The target is the bacterial chaperone lipoprotein PulS_OutS, from Enterobacterales.

Target sequence: MKKYLLPLSIILLAGCTMNSTTQPEVGLTTSQTEQLATLVAASGYLKDVCAQKNIPNENQLVSSALEQAKRKGWKPGSSAVQNIQAQSEIILSGLKQDKTPTEEKCAYFNKHIGSFLNGVG

Starting binder sequence: DEEEEEEEEEEEEYRERLIERIKAAKELIRSLRASNMSDEAIYEKVKSFVRSQIREAGDPGSAIAYEVYVRLLFFPEIFGA

Backbone model:
Amino acid sequence: MKKYLLPLSIILLAGCTMNSTTQPEVGLTTSQTEQLATLVAASGYLKDVCAQKNIPNENQLVSSALEQAKRKGWKPGSSAVQNIQAQSEIILSGLKQDKTPTEEKCAYFNKHIGSFLNGVG
Amino acid sequence: DEEEEEEEEEEEEYRERLIERIKAAKELIRSLRASNMSDEAIYEKVKSFVRSQIREAGDPGSAIAYEVYVRLLFFPEIFGA
């Protein structure tokens, strides 16, 4: 009697994506996403591995990276936060497993990301 | 036992070459900027250069750090104070 009365609310997600994927040229390029994710990951390395104080959490790092990118005229899309977070976590994991001495990574990141960290907040 | 000493010498030699590879990437960036190349195009060419250097070095144990080191060279140009 009600075997086919189930509303297919799940199908709306699939149906909407198939017909209306026309996006304007808004959204970060692959290289832009890589650059921001790398910046977030290096900052996270300073926080997690180098025990450096005053490093904001991942959400704050991503938000600041996007705000600074917007000032450069980059146009983040709706998925920018998720993409940067996901990629930065992969990069950070790789940095933790990378055989380069920890002290060298800490010194290098400390030297090269100071201007970004100064712009947080 | 003697191969362990050889490994230590190879690791130090690799680290010295890492410094030279970073220098080469810096020089490439500077050269491409002088040619009025767009930031996106510069990044892609430098990324390709870095990948070729990793392939030639044959040492995947430090590849992530090298990639990150070179990418971070772009941040003063992107987020310059």

Every structure and outcome here is a computed prediction, and none is a measurement.

Is the starting binder predicted to lose affinity with G to D at position 61, A to Y at 63 and V to R at 68? Yes, a great deal, and the starting design remains the parent. The candidate has no reliable pose, so its contacts are unknown. In the parent, V68 rests against the target's T38, L95 and F109, a largely nonpolar patch likely to resist a long, charged arginine. The other changes add bulk near the target's D98 and K99 and may share the blame.

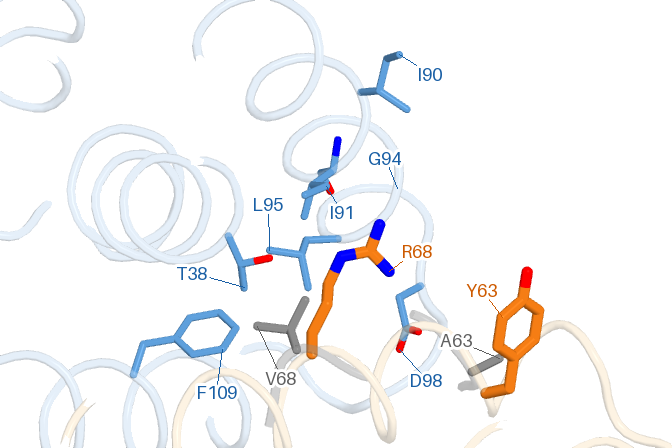
V to R at 68 and A to Y at 63, laid onto the parent's pose, with old side chains gray, new ones orange and target residues, including T38, L95, D98 and F109, blue. Throughout, dashed lines are the polar contacts of just the one model drawn; a bond that most other predictions lack is treated as absent in the text.

Do E to D at position 40, Y to F at 43 and R to Y at 71 disrupt the modelled association? No, it is essentially unaffected, and the parent stays. D40 still hydrogen bonds to the target's T29. F43 gives up the hydrogen bond to the target's E34, and Y71 the one to T38, but both rings lie against the target. Those bonds seem dispensable here while packing continues.

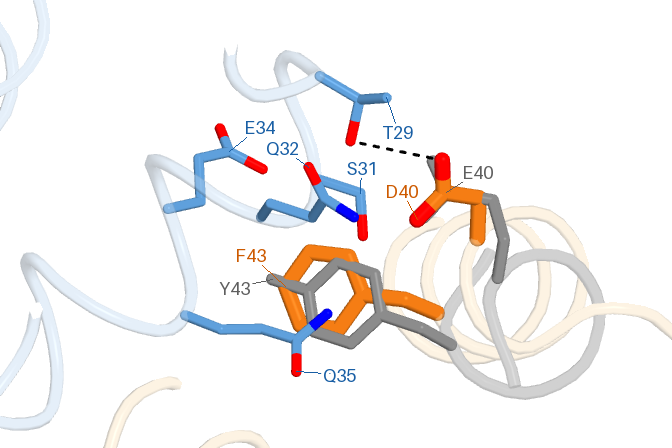
Y to F at 43 and E to D at 40, with the target's T29, S31, E34 and Q35.

Hypothetically, would E to H at position 40 and A to Y at 65 make predicted binding worse or better? Neither, so the parent is kept. Y65 reaches further than alanine, adding the target's L95, Y108 and F109. However, H40 makes no lasting contact, and the binder loses backbone hydrogen bonds from G61 to the target's K99 and from I64 to D98. The gains and losses may cancel.

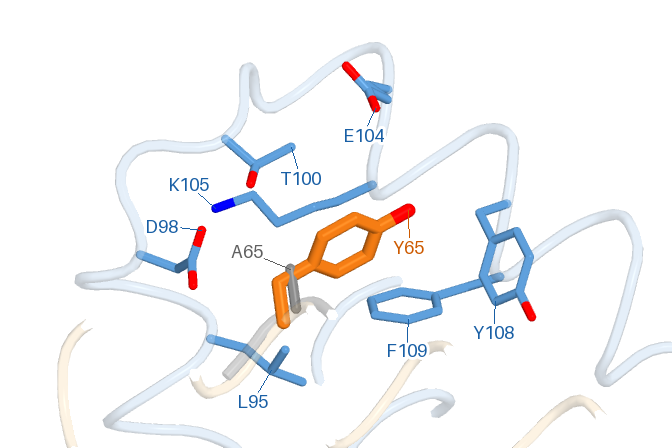
A to Y at 65, with the target's L95, D98, K105, Y108 and F109.

Should Y to K at position 43, R to K at 71 and E to F at 77 be avoided? As a set, yes: predicted binding drops sharply, and the parent stands. The lysines only graze the surface around the target's Q35 and T38, and F77 loses the backbone hydrogen bond to the target's K72. Since rings were tolerated at binder positions 43 and 71, the slender, flexible lysines may simply cover too little surface.

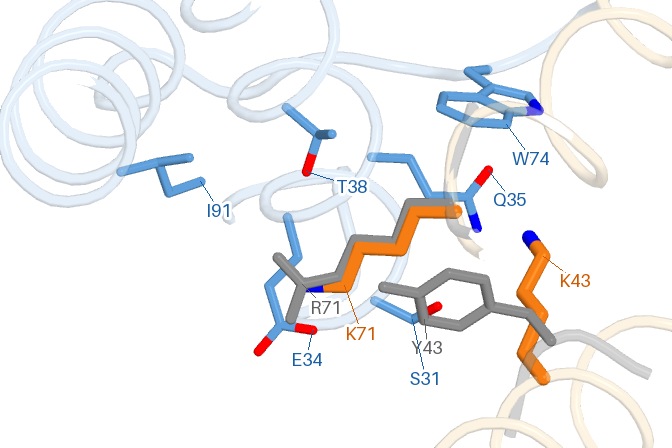
Y to K at 43 and R to K at 71, with the target's S31, E34, Q35 and T38.

True or false: with Y to A at position 69, P to I at 76 and A to Q at 81, the binder is no longer predicted to bind as well as the parent. False; it is expected to bind better, and this candidate becomes the parent. A69 gives up the tyrosine's packing against the target's K105 and F109 but keeps its backbone hydrogen bond to Y108. I76 meets the target's H112, which proline did not, while Q81 only brushes K72. The binder's I22 now reaches the target's Y108, and its F74 reaches Q35. Removing a bulky ring and a helix-straining proline may let the binder settle differently, though no single change can be credited.

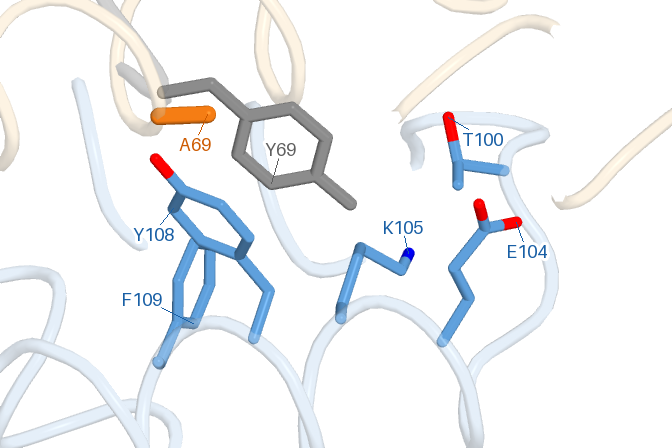
Y to A at 69, with the target's K105, Y108 and F109.

Does the new parent lose computed affinity with I to E at position 76 and F to Y at 79? No, it gains affinity, and both changes are carried forward into the next parent. E76 hydrogen bonds to the target's H112, where isoleucine only packed, and a carboxylate is a natural partner for histidine. Y79 stays against the target's K72 and W74, though the backbone hydrogen bond to K72 is gone. The new polar contact is a plausible source of the gain, but it is not tested alone.

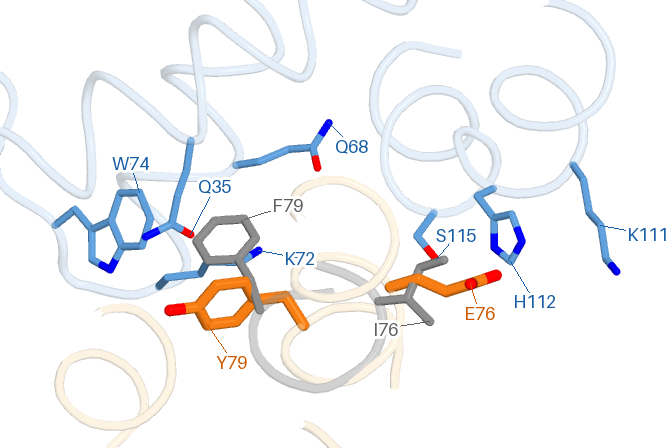
F to Y at 79 and I to E at 76, with the target's K72, W74 and H112.

Is the predicted association disrupted by S to A at position 48, G to E at 61 and S to E at 62? Yes, it weakens, and the parent is retained. Position 48 makes no lasting contact either way. Both glutamates lie against the target's K99 without forming a salt bridge, and the backbone bond from position 61 survives. The contacts do not explain the loss, though the binder's loop may need glycine's flexibility.

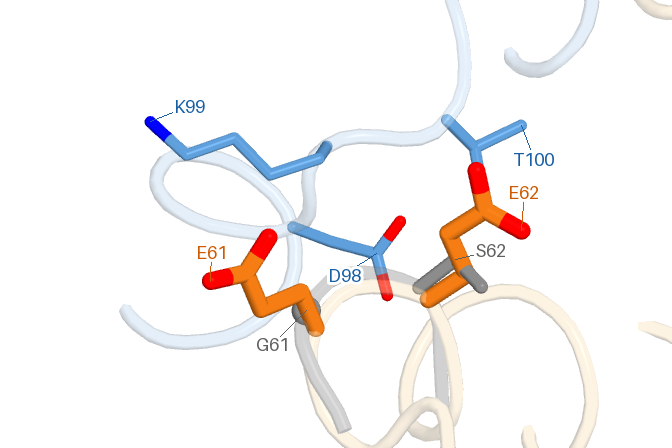
G to E at 61 and S to E at 62, with the target's D98, K99 and T100.

Would L to Y at position 18, K to R at 23 and I to A at 64 make the binder worse or better in the model? Worse, so none is kept. Y18 lies against the target's T100, abandoning leucine's contacts with E104 and Y108. A64 keeps its backbone bond to the target's D98 but no longer reaches L95. Position 23 stays off the interface, so lost nonpolar packing at 18 or 64 is the likelier cause.

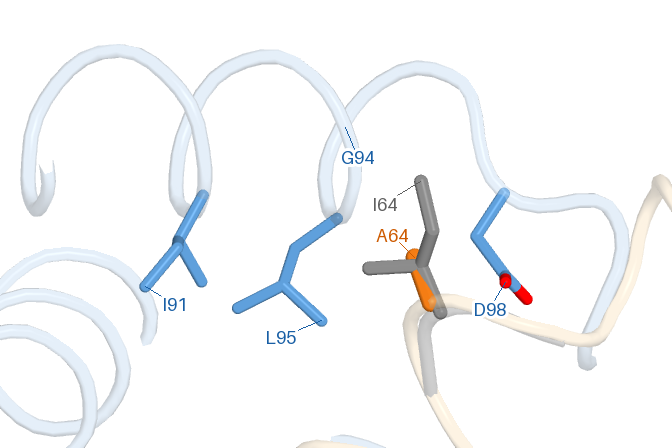
I to A at 64, with the target's G94, L95 and D98.

Going by the predictions, should R to E at position 15, L to K at 18 and Y to N at 43 be avoided? Together, yes: binding drops, and the parent stays. K18 forms a salt bridge with the target's E104 but leaves Y108, while E15 brings a like charge close to that same E104. The smaller N43 keeps only the target's S31, losing E34 and Q35. The new salt bridge apparently cannot make up for these costs.

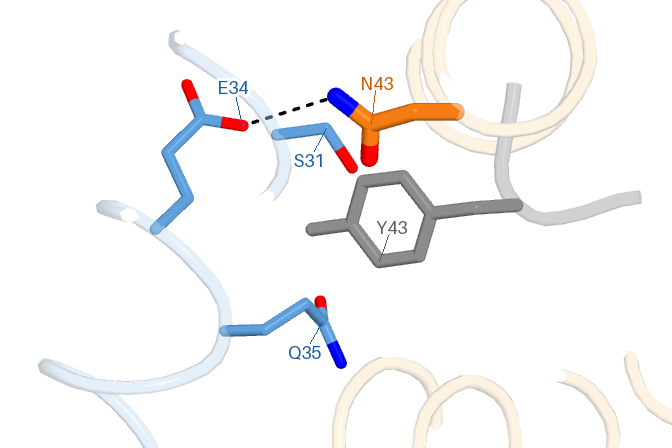
Y to N at 43, with the target's S31, E34 and Q35.

True or false: L to F at position 18, I to V at 19 and S to M at 62 leave predicted binding below the parent's. True, and the parent is unchanged. F18 packs against the target's T100 and Y108 but loses the backbone hydrogen bond to E104. V19 loses a faint contact with the target's K111, and M62 remains as marginal as serine. Tyrosine, lysine and phenylalanine at 18 all lose that backbone bond, hinting that leucine fits best, although each comes with other changes.

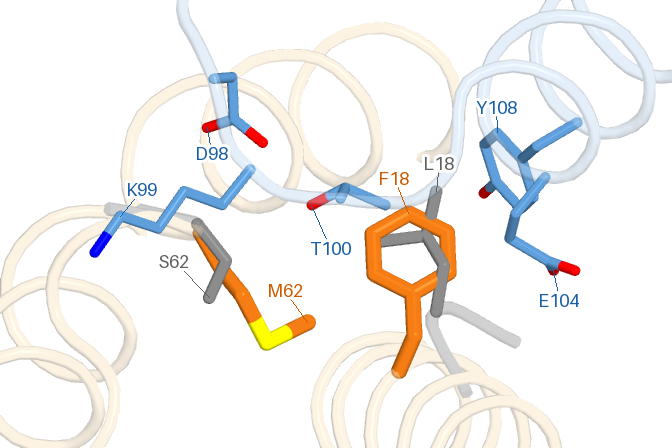
L to F at 18 and S to M at 62, with the target's D98, T100, E104 and Y108.

Is affinity expected to fall with Y to F at position 43, R to E at 71 and Y to K at 79? Yes, affinity is lost, and the candidate is set aside. In this parent, R71 forms a salt bridge with the target's E34. E71 still hydrogen bonds to the target's T38 but turns that attraction into likely repulsion. K79 trades packing on the target's K72 and W74 for hydrogen bonds to Q68 and the S115 backbone. F43 was tolerated earlier, so suspicion falls on the other changes.

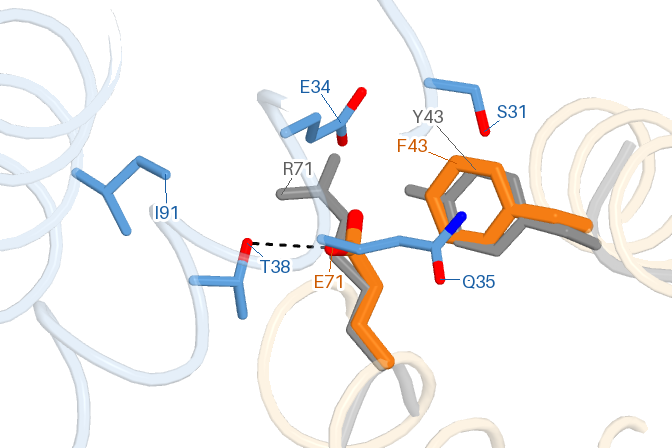
R to E at 71 and Y to F at 43, with the target's E34, Q35 and T38.

Do G to N at position 61, L to I at 72 and F to S at 74 disrupt the computed association? Yes, it is weakened, and the parent holds. N61 keeps the backbone bond to the target's K99. I72 still meets the target's A42, F109 and I113 but exchanges L39 for H112, and S74 loses the ring's contact with Q35. Isoleucine branches nearer the backbone than leucine and may fit this nonpolar site less well, though the other changes could matter as much.

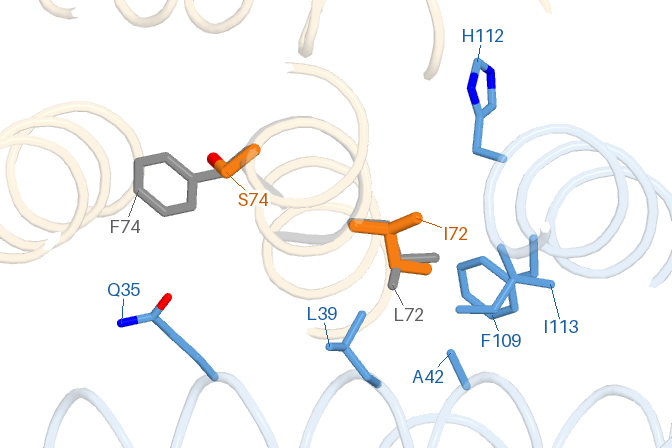
L to I at 72 and F to S at 74, with the target's Q35, L39, A42, F109 and I113.

Hypothetically, are I to M at position 22, F to H at 74 and F to L at 75 worse or better for predicted binding? Much worse, and the parent is kept. M22 still packs on the target's Y108, and H74 hydrogen bonds to Q35. L75 touches the target's Q35 and L39 but no longer reaches S115 and F116. Losing the ring's reach at 75 probably contributes, but the size of the drop cannot be pinned on it.

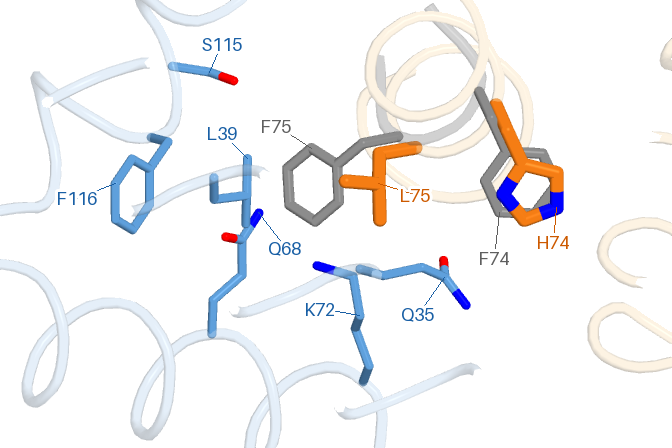
F to L at 75 and F to H at 74, with the target's Q35, L39, S115 and F116.

Should a designer avoid S to A at position 35, A to Y at 69 and E to P at 76? In combination, yes: modelled binding falls steeply, and the parent stays. Position 35 is off the interface, and the other changes restore starting residues. Y69 regains the target's K105 and F109, but the binder's L18 loses its hold on E104 and Y108. P76 touches the target's K72 and makes no bond to H112. This supports the value of A69 and E76 as a pair, without separating them.

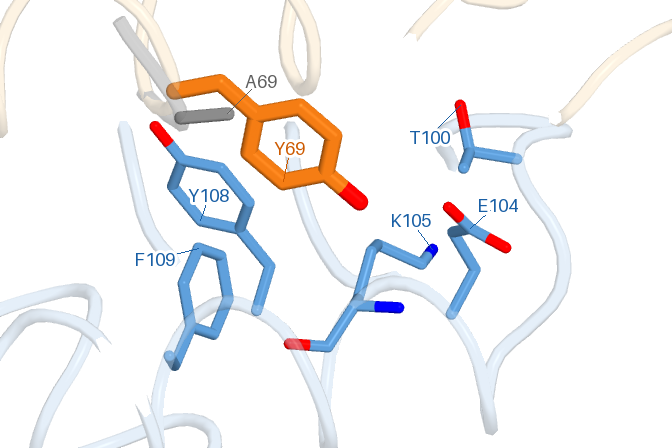
A to Y at 69, with the target's K105, Y108 and F109.

True or false: with I to A at position 64 and A to M at 65, the binder is no longer expected to match the parent. True, it is predicted to bind less well, and neither change is kept. A64 again loses the target's L95. M65 extends to the target's Y108 and F109, while the binder's L18 loses its contact with Y108. Added bulk at 65 does not appear to compensate for trimming its neighbour.

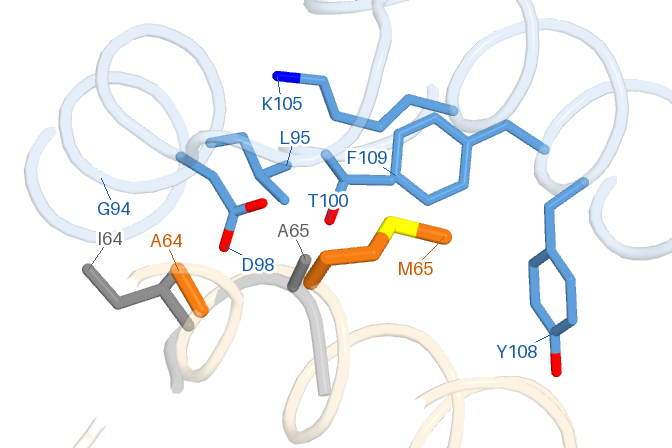
A to M at 65 and I to A at 64, with the old binder laid onto the new pose beside the target's L95, D98, Y108 and F109.

Does the candidate with L to E at position 73, Y to R at 79 and G to Y at 80 lose predicted affinity? Yes, and the parent remains. E73 gains a hydrogen bond to the target's Y108, and Y80 packs against L39 and K72. R79, however, leaves the target's W74 and only skims K72 and S115. Both positively charged replacements at 79 appear in weaker candidates, suggesting that a ring better suits the target's tryptophan and neighbouring lysine.

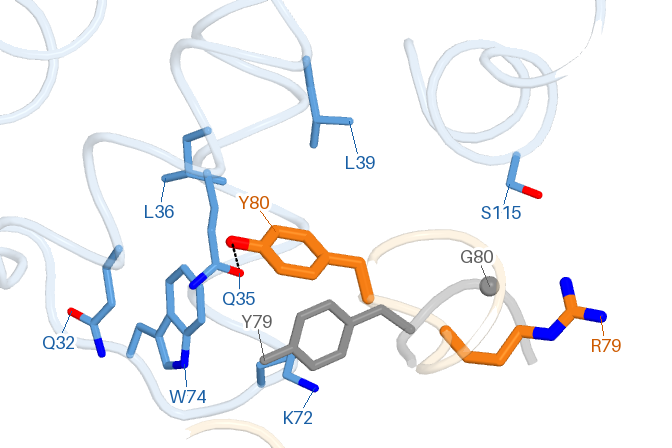
Y to R at 79 and G to Y at 80, with the target's L39, K72, W74 and S115.

Do A to R at position 24 and G to E at 61 disrupt association in the model? Yes, it weakens, so the parent is retained. Position 24 has no lasting target contact, while E61 keeps the backbone bond to the target's K99 and adds packing there. Those contacts offer no explanation. Still, every candidate replacing G61 fares worse, consistent with a loop that prefers glycine, although R24 could also affect the binder's own fold.

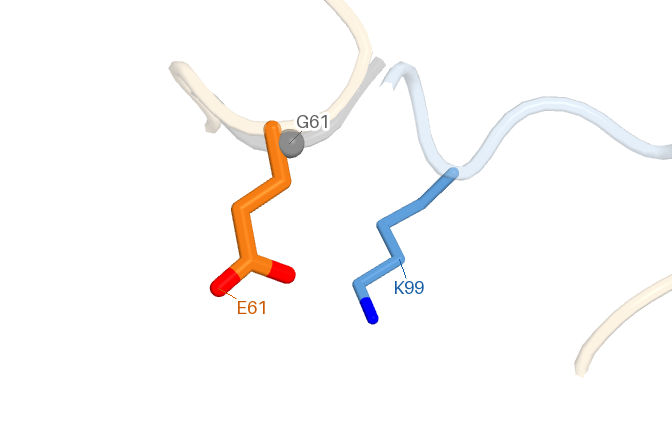
G to E at 61, with the target's K99.

Would S to E at position 62 and A to M at 65 make computed binding worse or better? Worse, and the parent stands. E62, like serine, hardly meets the target's D98 and T100. M65 again reaches the target's Y108 and F109, but stops packing on D98. Tyrosine at 65 was tolerated in the starting design, so bulk is not ruled out, but it shows no benefit. An acid near the target's D98 may also carry a cost.

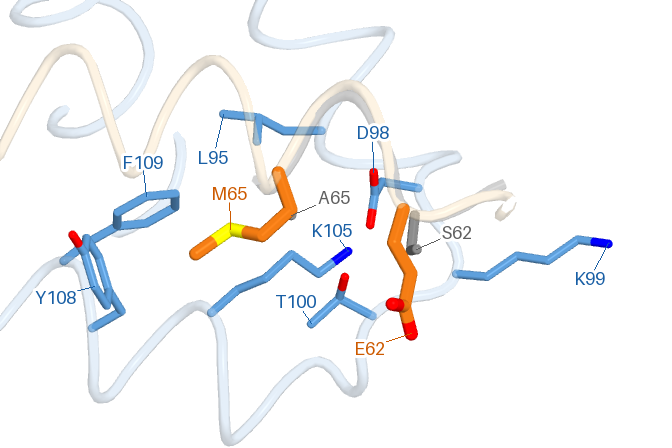
A to M at 65 and S to E at 62, with the target's D98, T100, Y108 and F109.

Are S to E at position 62, Y to F at 66 and F to I at 75 changes to avoid? As a group, yes: predicted binding drops, and the parent is kept. E62 lies against the target's K99, and position 66 stays off the interface. I75, like leucine before it, touches the target's Q35 and L39 but misses S115 and F116. That again points to a need for the ring, though E62 also recurs in weaker candidates.

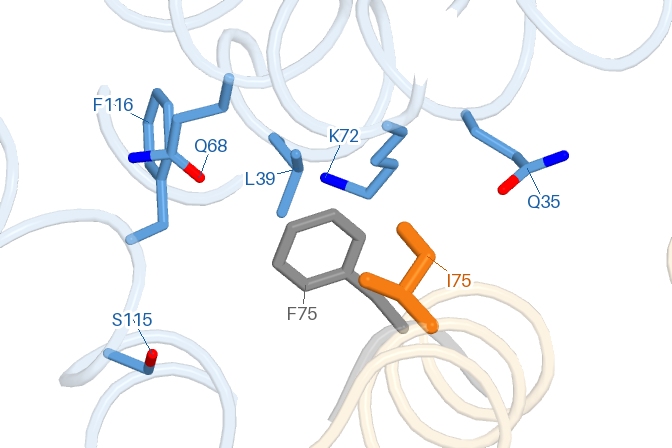
F to I at 75, with the target's Q35, L39, S115 and F116.

Which design is best overall? It is the parent carrying A69, E76, Y79 and Q81, which has a confidently modelled interface and is predicted to bind far better than the start.

Final binder sequence: DEEEEEEEEEEEEYRERLIERIKAAKELIRSLRASNMSDEAIYEKVKSFVRSQIREAGDPGSAIAYEVAVRLLFFEEIYGQ

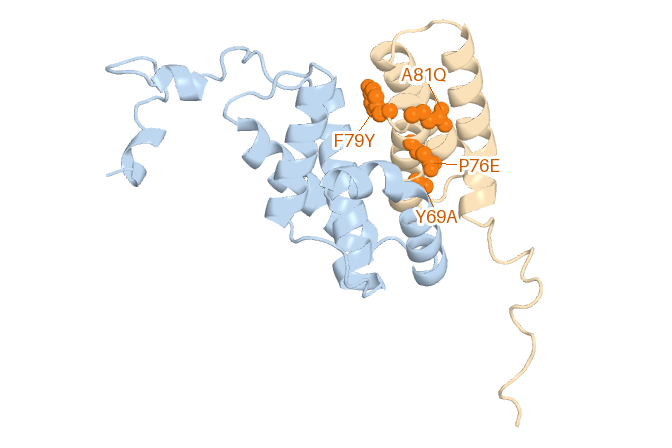
The whole final complex, with the target pale blue, the binder pale orange and the side chains that differ from the start as orange spheres.

What, then, does this target want from a binder? With the caution that changes were always tried in groups, the predictions favor a helix with a nonpolar face: I64, V68 and L72 against the target's L95, F109, L39 and I113. They favor rings at binder positions 75 and 79, reaching the target's F116 and W74, and at 43 and 74, beside its Q35. A small A69 goes with L18 and I22 meeting the target's Y108.

Around this core, the predictions favor E76 for the target's H112, the positively charged K47 and R71 for its E34, and glycine at 61, with backbone hydrogen bonds from positions 61 and 63 to 65 to the target's K99 and D98. They discourage charge at 68, acids beside the target's E34 or E104, proline at 76, and trimming the side chains at 43, 64 or 75. Extra contacts alone do not reliably improve predicted binding.